Student: The target is a CheY-like chemotaxis protein.

Its sequence is: MTVLSSICLIDDDNIYQYYSKSLILTSGKAEKVLQFFDGQEALEFLTQHQHEAGLLPELILLDLEMPYMDGWQFLDQFSQLQLAKEVTLYIASSSTSMIDQDRAKKYPQVKGYMIKPMRAEQFVEIINSVTNTPEA

The starting minibinder is: QSAAETLYEIAMQLSSEERKEFSEAAIKDNGGKRPFDHKNIEEDAKRFVRVLKKKYPEKAKYIDDLGNPIPPQ

The predicted pose of the binder on its target:
């Protein structure tokens, strides 16, 4: 029913990027997947296209532990963008730390915190949380 | 279960250091570029399996070239 135009994965883990992309595409819930293995590259893309709603993802899955620009540094800069459409963001991390989970709650842009790996059931729940028209 | 789930589960049996070595081998197999960022899931699966067979052949013993399980002989 709900099909997103694109989902953005920001994660430096090559193995998890393969798994996540495969899960998303085989679900049929997204037409394409944007992959960034570097928080800075993802931020540059979003900044470049912040006024182009058709090029922005509807959902971002953001890892916390990345070299150079970690997920928290990404979030700090992402929160300053004025995006042409609503972009839902979930943290997707292997960290079960309550410190990390409590910190995430301080970012109004973060809709949820998911412990990796994302399972099919969790993905469906996340997709349902993205739509503005849940009557379907 | 999907081939991607099977391959992911096999990779998680590796130690943290072995997963780093796997990722480095996958980069080398892809000409020094990040692996698994192609639009073609089948090509990504073939690379995953090829690297598993090269580095950890016992872990790849019961999967085909696309990561689907095959029965033990």
């Amino acid at each position: 029913m709900t099909v997103l135009s694109s989902i953005c994965l920001i994660d430096d883990d090559n193995i998890y990027q393969y798994y996540s992309k495969s899960l998303i595409l085989t679900s049929g819930k997204a037409e394409k997947v944007l992959q960034f293995f570097d928080g800075q590259e993802a931020l540059e893309f979003l900044t470049q296209h912040q006024h182009e709603a058709g090029l922005l993802p509807e959902l971002i899955l953001l890892d916390l532990e990345m070299p150079y620009m970690d997920g928290w540094q990404f979030l700090d800069q992402f929160s300053q963008l004025q995006l042409a459409k609503e972009v839902t963001l979930y943290i997707a991390s292997s960290s079960t730390s309550m410190i990390d989970q409590d910190r995430a709650k301080k970012y109004p842009q973060v809709k949820g915190y998911m412990i990796k790996p994302m399972r099919a059931e969790q993905f469906v729940e996340i997709i349902n949380s993205v739509t503005n028209t849940p009557e379907a | 279960q999907s081939a991607a789930e099977t391959l992911y589960e096999i990779a998680m049996q590796l130690s943290s250091e072995e997963r780093k070595e796997f990722s480095e081998a996958a980069i080398k197999d892809n000409g020094g570029k990040r692996p698994f960022d192609h639009k073609n899931i089948e090509e990504d699966a073939k690379r995953f399996v090829r690297v598993l067979k090269k580095k950890y052949p016992e872990k790849a013993k019961y999967i085909d070239d696309l990561g689907n399980p095959i029965p033990p002989q």

Tutor: Every structure and outcome we discuss is a computational prediction, not a measurement.

Student: What does Ser23Arg do in the binder's second helix?

Tutor: It is far inferior to the start by the score. Ser23 only grazes target Asn14 and Ile15. Arginine packs against target Asp13 and Asn14, but binder Tyr8 and Arg19 lose target Ile15, and binder Arg34 loses its hydrogen bond to Asn14. The long side chain may crowd this patch.

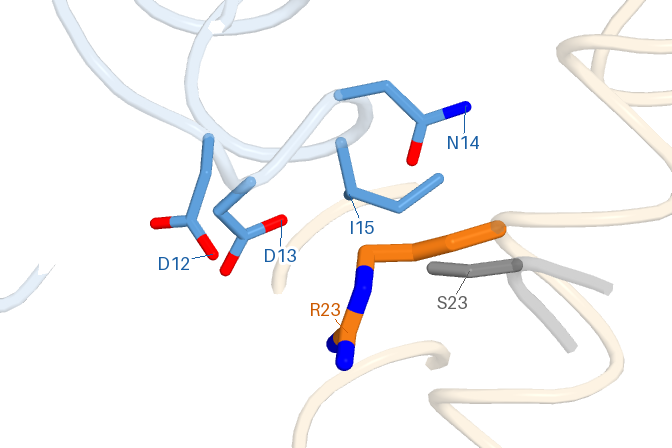
Ser23Arg near target Asp12, Asp13, Asn14 and Ile15, with the old side chain gray, the new one orange and target residues blue. Each close-up shows one of several predicted models, with close polar atoms joined by dashes; some don't hold up in repeat predictions, and the text doesn't count them.

Student: And Tyr8Leu + Asp44Gly + Ala45Val?

Tutor: By the score it is far inferior, with no reliable placement on the target. Binder Tyr8 normally rests against target Ile15, Tyr16, Tyr19 and Pro117, while binder Asp44 forms a salt bridge with target Lys21. Either loss could matter, as could the added bulk at 45.

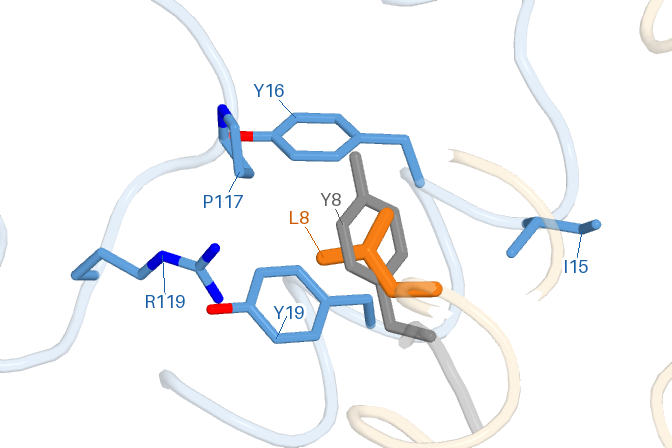
Tyr8Leu beside target Ile15, Tyr16, Tyr19 and Pro117.

Student: What about Ala4Trp, in the first helix?

Tutor: That design scores as far inferior. Alanine fits against target Tyr18, whereas tryptophan meets target Tyr19 and Ser22. New polar contacts appear elsewhere, but binder Leu7, Phe36 and Phe48 each lose packing, suggesting that the large ring disturbs a close fit.

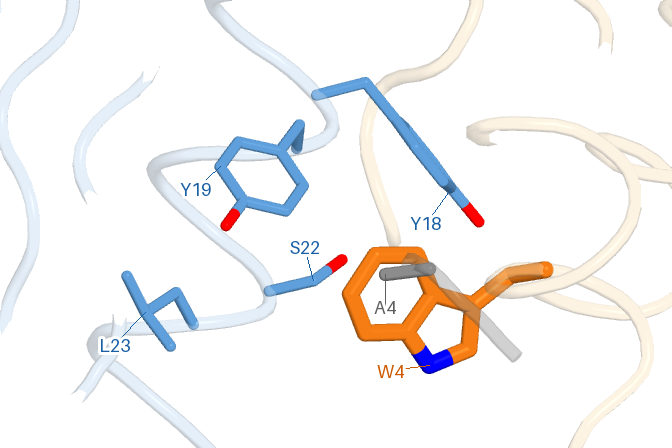
Ala4Trp with target Tyr18, Tyr19, Ser22 and Leu23.

Student: How does Phe22Ser + Asp44Asn + Phe48Leu fare?

Tutor: It is far inferior, and its pose is uncertain. It removes rings that cover target Ile15 and Tyr18, along with the charge facing target Lys21. Their separate costs cannot be told apart here.

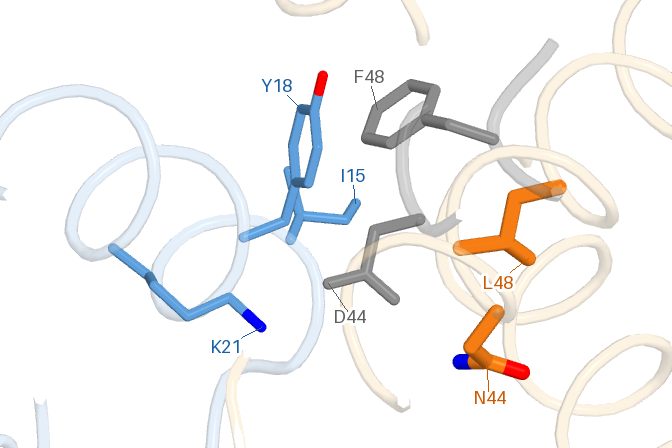
Phe48Leu and Asp44Asn, overlaid on the earlier pose, near target Ile15, Tyr18 and Lys21.

Student: And Met12Leu + Lys39Tyr + Ala45Tyr?

Tutor: Far inferior by the score, without a dependable pose. The original residues only brush target Ile15, Lys21 and Tyr18, respectively. Light contact need not mean room for a tyrosine, though no single mutation can be blamed.

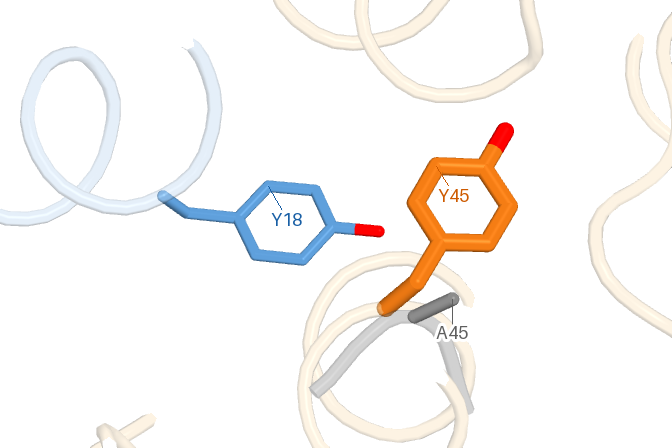
Ala45Tyr beside target Tyr18.

Student: What happens with Glu5Val?

Tutor: The design is far inferior. Both side chains lie against target Tyr19. Binder Leu7 loses target Tyr18 while binder His38 gains hydrogen bonds, so the contacts give no clear explanation. Valine branches close to the backbone, which may suit the first helix poorly.

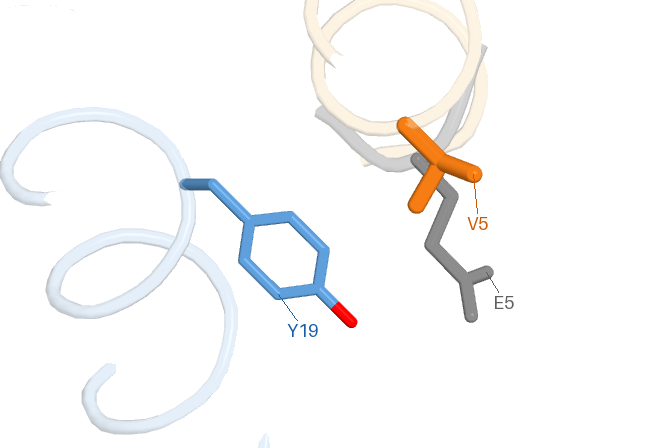
Glu5Val beside target Tyr19.

Student: What about Phe48Trp, in the third helix?

Tutor: It is inferior by the score. Tryptophan keeps phenylalanine's contacts with target Ile15 and Tyr18 and adds Asn14. However, binder Arg19 and Phe22 lose Ile15, and binder Pro35 loses Asn14. The larger ring seems to displace its neighbors.

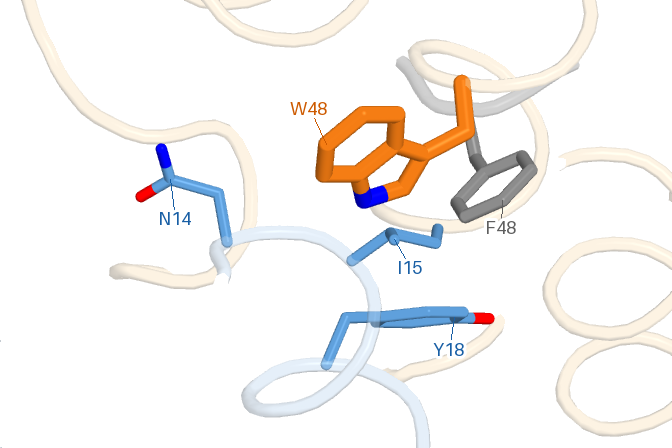
Phe48Trp with target Asn14, Ile15 and Tyr18.

Student: And Tyr8Leu alone?

Tutor: This is far inferior, so the start remains the running best. Tyrosine spans target Ile15, Tyr16, Tyr19 and Pro117, but leucine reaches only Tyr19. The binder shifts, bringing its Met12 onto target Tyr16 and Pro117 and taking its Ala4 and Leu7 off target Tyr18. This broad hydrophobic patch apparently calls for the ring.

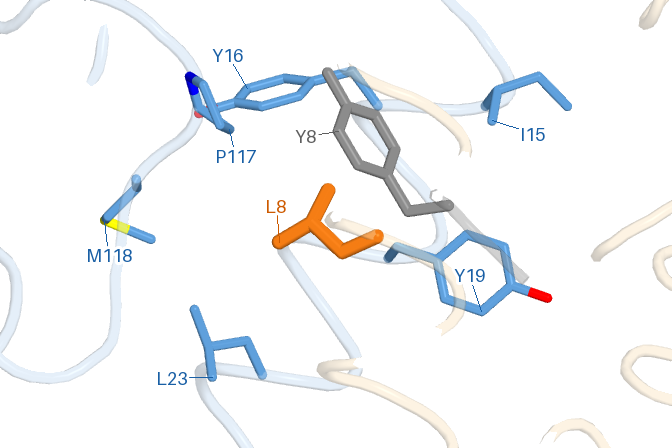
Tyr8Leu among target Ile15, Tyr16, Tyr19, Leu23 and Pro117.

Student: How does Ala26Leu + His38Gly + Ile63Leu compare?

Tutor: It is superior by the score and becomes the running best, with all three mutations carried forward. In the second helix, Leu26 now brushes target Ile15, and binder Ser23 gains a hydrogen bond to target Asn14. In the loop, Gly38 keeps histidine's hydrogen bond to target Lys21, which needs only the backbone. Position 63 has no stable target contact before or after. Fuller packing or a more pliable loop might help, but neither is isolated.

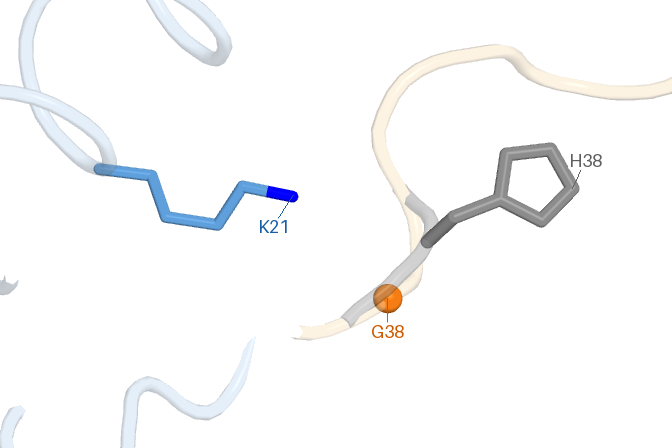
His38Gly beside target Lys21.

Student: What does Tyr8Phe + Arg19Val + Phe48Leu do to that design?

Tutor: The result is far inferior, and the binder cannot be placed with confidence. All three original residues touch target Ile15, each from a different helix, so trimming them together plausibly loosens the enclosure around it.

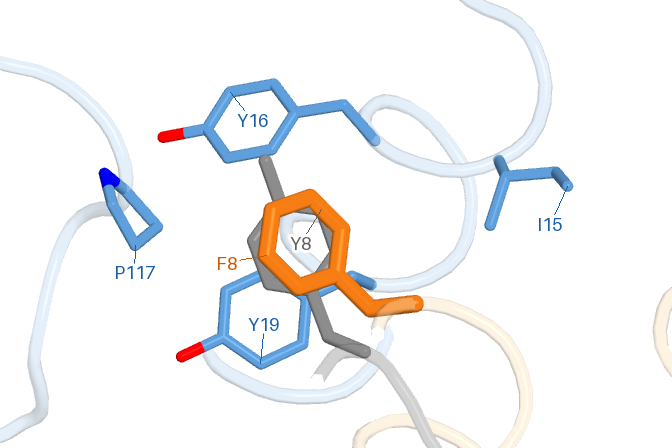
Tyr8Phe with target Ile15, Tyr16, Tyr19 and Pro117.

Student: And Ala45Met?

Tutor: By the score it is far inferior, and no trustworthy pose emerges. This third-helix alanine just reaches target Tyr18. The space probably admits only a small side chain, which also fits the combinations containing valine or tyrosine here.

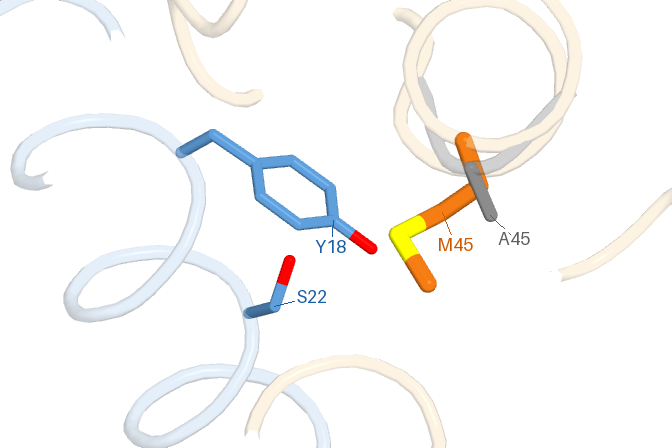
Ala45Met, overlaid on the earlier pose, near target Tyr18 and Ser22.

Student: What about Asp37Ile, in the loop?

Tutor: It is superior by the score and is kept in the new running best. Aspartate, which lay against target Phe37 in the start, only skims target Lys21 and Gln35 in the previous running best. Isoleucine packs against Phe37, and binder Gly38 gains a backbone hydrogen bond to target Gln35. A hydrophobic side chain likely suits that ring better and steadies the loop.

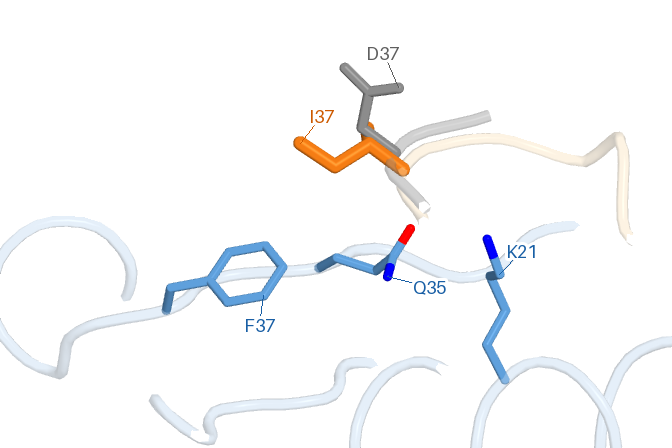
Asp37Ile with target Lys21, Gln35 and Phe37.

Student: And Phe36Val, next door?

Tutor: That is far inferior. Binder Phe36 nestles against target Asn14 and Tyr18, with backbone hydrogen bonds to target Lys21 and Gln35. Valine holds none of these, and binder Ser23 and Arg34 also lose hydrogen bonds. The ring seems to anchor the loop so its backbone can meet the target.

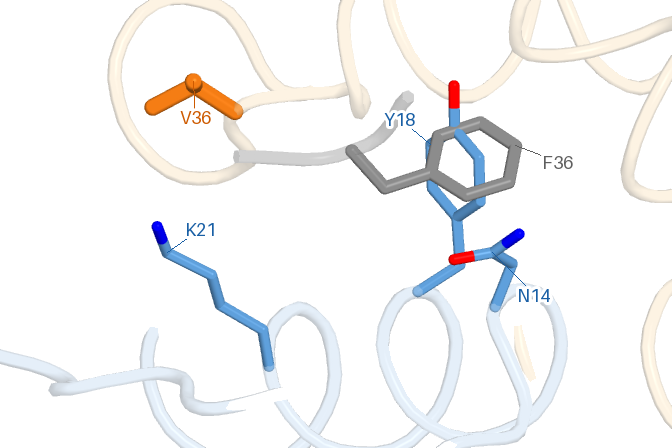
Phe36Val near target Asn14, Tyr18 and Lys21.

Student: How does Glu5Ser fare?

Tutor: It is about level by the score and is not kept. Serine retains only a glancing contact with target Tyr19, so glutamate's packing there appears to contribute little.

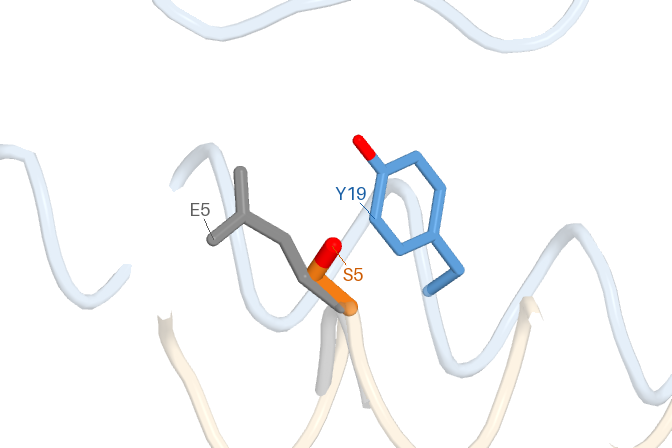
Glu5Ser beside target Tyr19.

Student: What about Glu5Gly + Arg34Lys + Pro35Arg?

Tutor: The score marks it as inferior. Lysine keeps arginine's contacts with target Asp12 and Phe37 but lacks its hydrogen bond to target Asn14. Position 35 trades Asn14 for target Gln35 and Phe37, binder Phe36 loses Asn14 and Gln35, and Gly5 scarcely reaches target Tyr19. The rearranged loop contacts may be responsible, although glycine could also weaken the first helix.

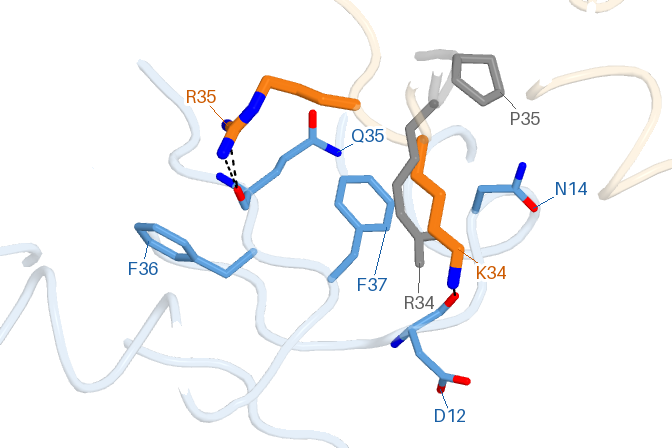
Arg34Lys and Pro35Arg with target Asp12, Asn14, Gln35 and Phe37.

Student: And Pro69Leu?

Tutor: The score is essentially unchanged, and the running best stands. Neither residue makes lasting contact with the target from this loop near the binder's end.

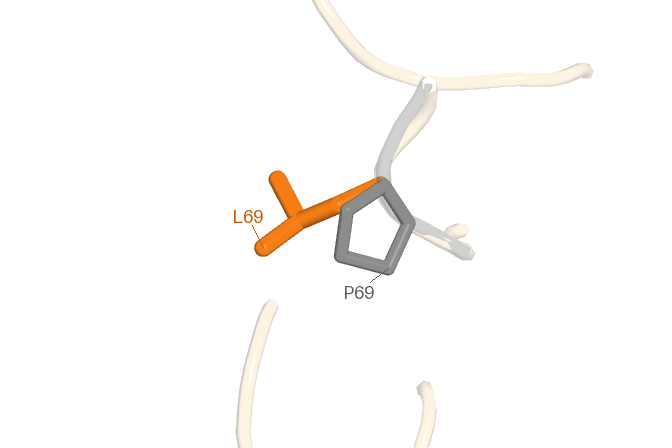
Pro69Leu, with no target residue close enough to draw.

Student: What does Asp44Ala do?

Tutor: It makes the design far inferior. Alanine still touches target Tyr18 but cannot form the salt bridge to target Lys21. Binder Arg34, Phe36 and Gly38 lose contacts too. Since Lys21 also bonds to the loop's backbone, the charge pair may organize that whole region.

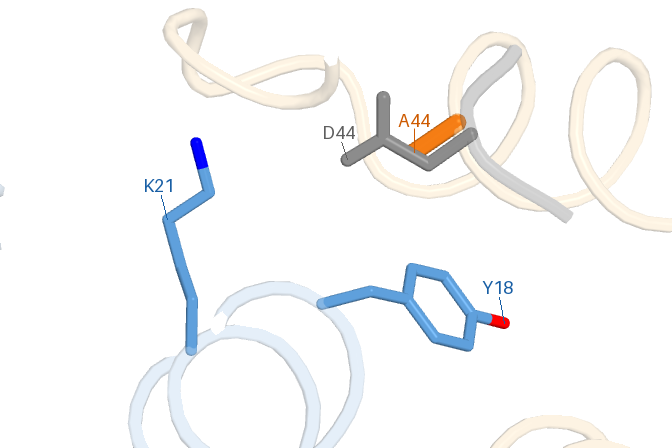
Asp44Ala with target Tyr18 and Lys21.

Student: How about Glu5Leu?

Tutor: It is comparable by the score and is not carried forward. Leucine preserves the packing against target Tyr19, and a new salt bridge from binder Glu9 to target Arg119 brings no evident benefit. With serine and leucine both tolerated, valine's trouble may lie in its shape rather than the lost charge, though it was tried on the starting design.

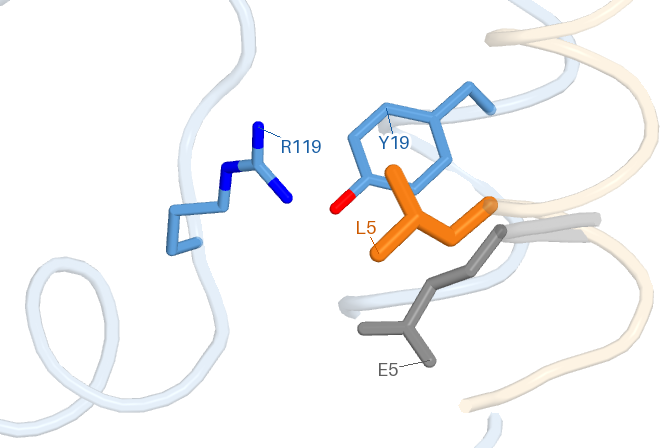
Glu5Leu near target Tyr19 and Arg119.

Student: And Ala4Val + Arg34Pro + Phe36Gln?

Tutor: It is far inferior by the score, with no convincing pose. Proline cannot supply arginine's hydrogen bonds to target Asp12 and Asn14, glutamine lacks the anchoring ring, and valine adds bulk beside target Tyr18. Any of these could contribute.

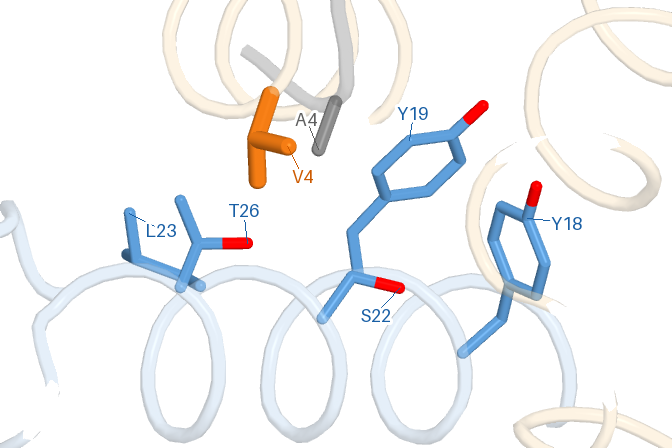
Ala4Val near target Tyr18, Tyr19, Ser22, Leu23 and Thr26.

Student: Which design is best overall?

Tutor: The one carrying Ala26Leu + Asp37Ile + His38Gly + Ile63Leu. It is far superior to the start by the score, and its interface is predicted with confidence.

Its sequence is: QSAAETLYEIAMQLSSEERKEFSEALIKDNGGKRPFIGKNIEEDAKRFVRVLKKKYPEKAKYLDDLGNPIPPQ

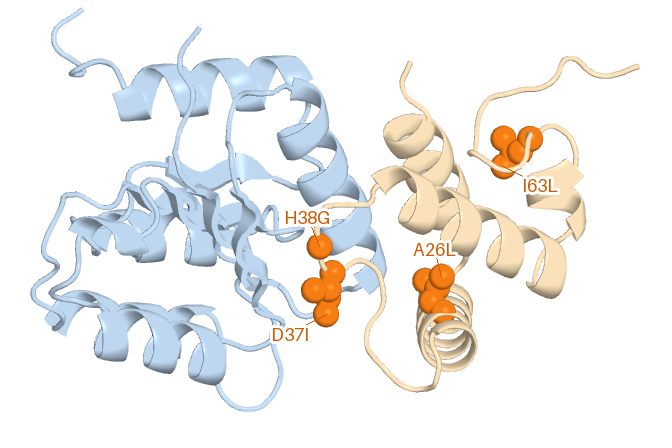
The final complex, with the target pale blue, the binder pale orange and side chains that differ from the start as orange spheres.

Student: What does this target want from a binder?

Tutor: The predictions favor aromatic side chains around target Ile15 and Tyr18. Binder Tyr8, Phe36 and Phe48 have the clearest support, while Phe22 is changed only in combination. They also favor a negative charge at binder 44 facing target Lys21, and a hydrophobic residue at binder 37 against target Phe37. In the best model, binder Ser23 and Arg34 hydrogen-bond to target Asn14, and the backbone at binder 36 and 38 engages target Lys21 and Gln35. Leu26, Gly38 and Leu63 are supported only as a group.

On the binder, position 5 accepts serine or leucine, and 69 accepts leucine, without gain. The predictions disfavor valine at 5, bulky residues at 4, 23 and 45, tryptophan at 48, and losing the rings at 8 and 36 or the charge at 44.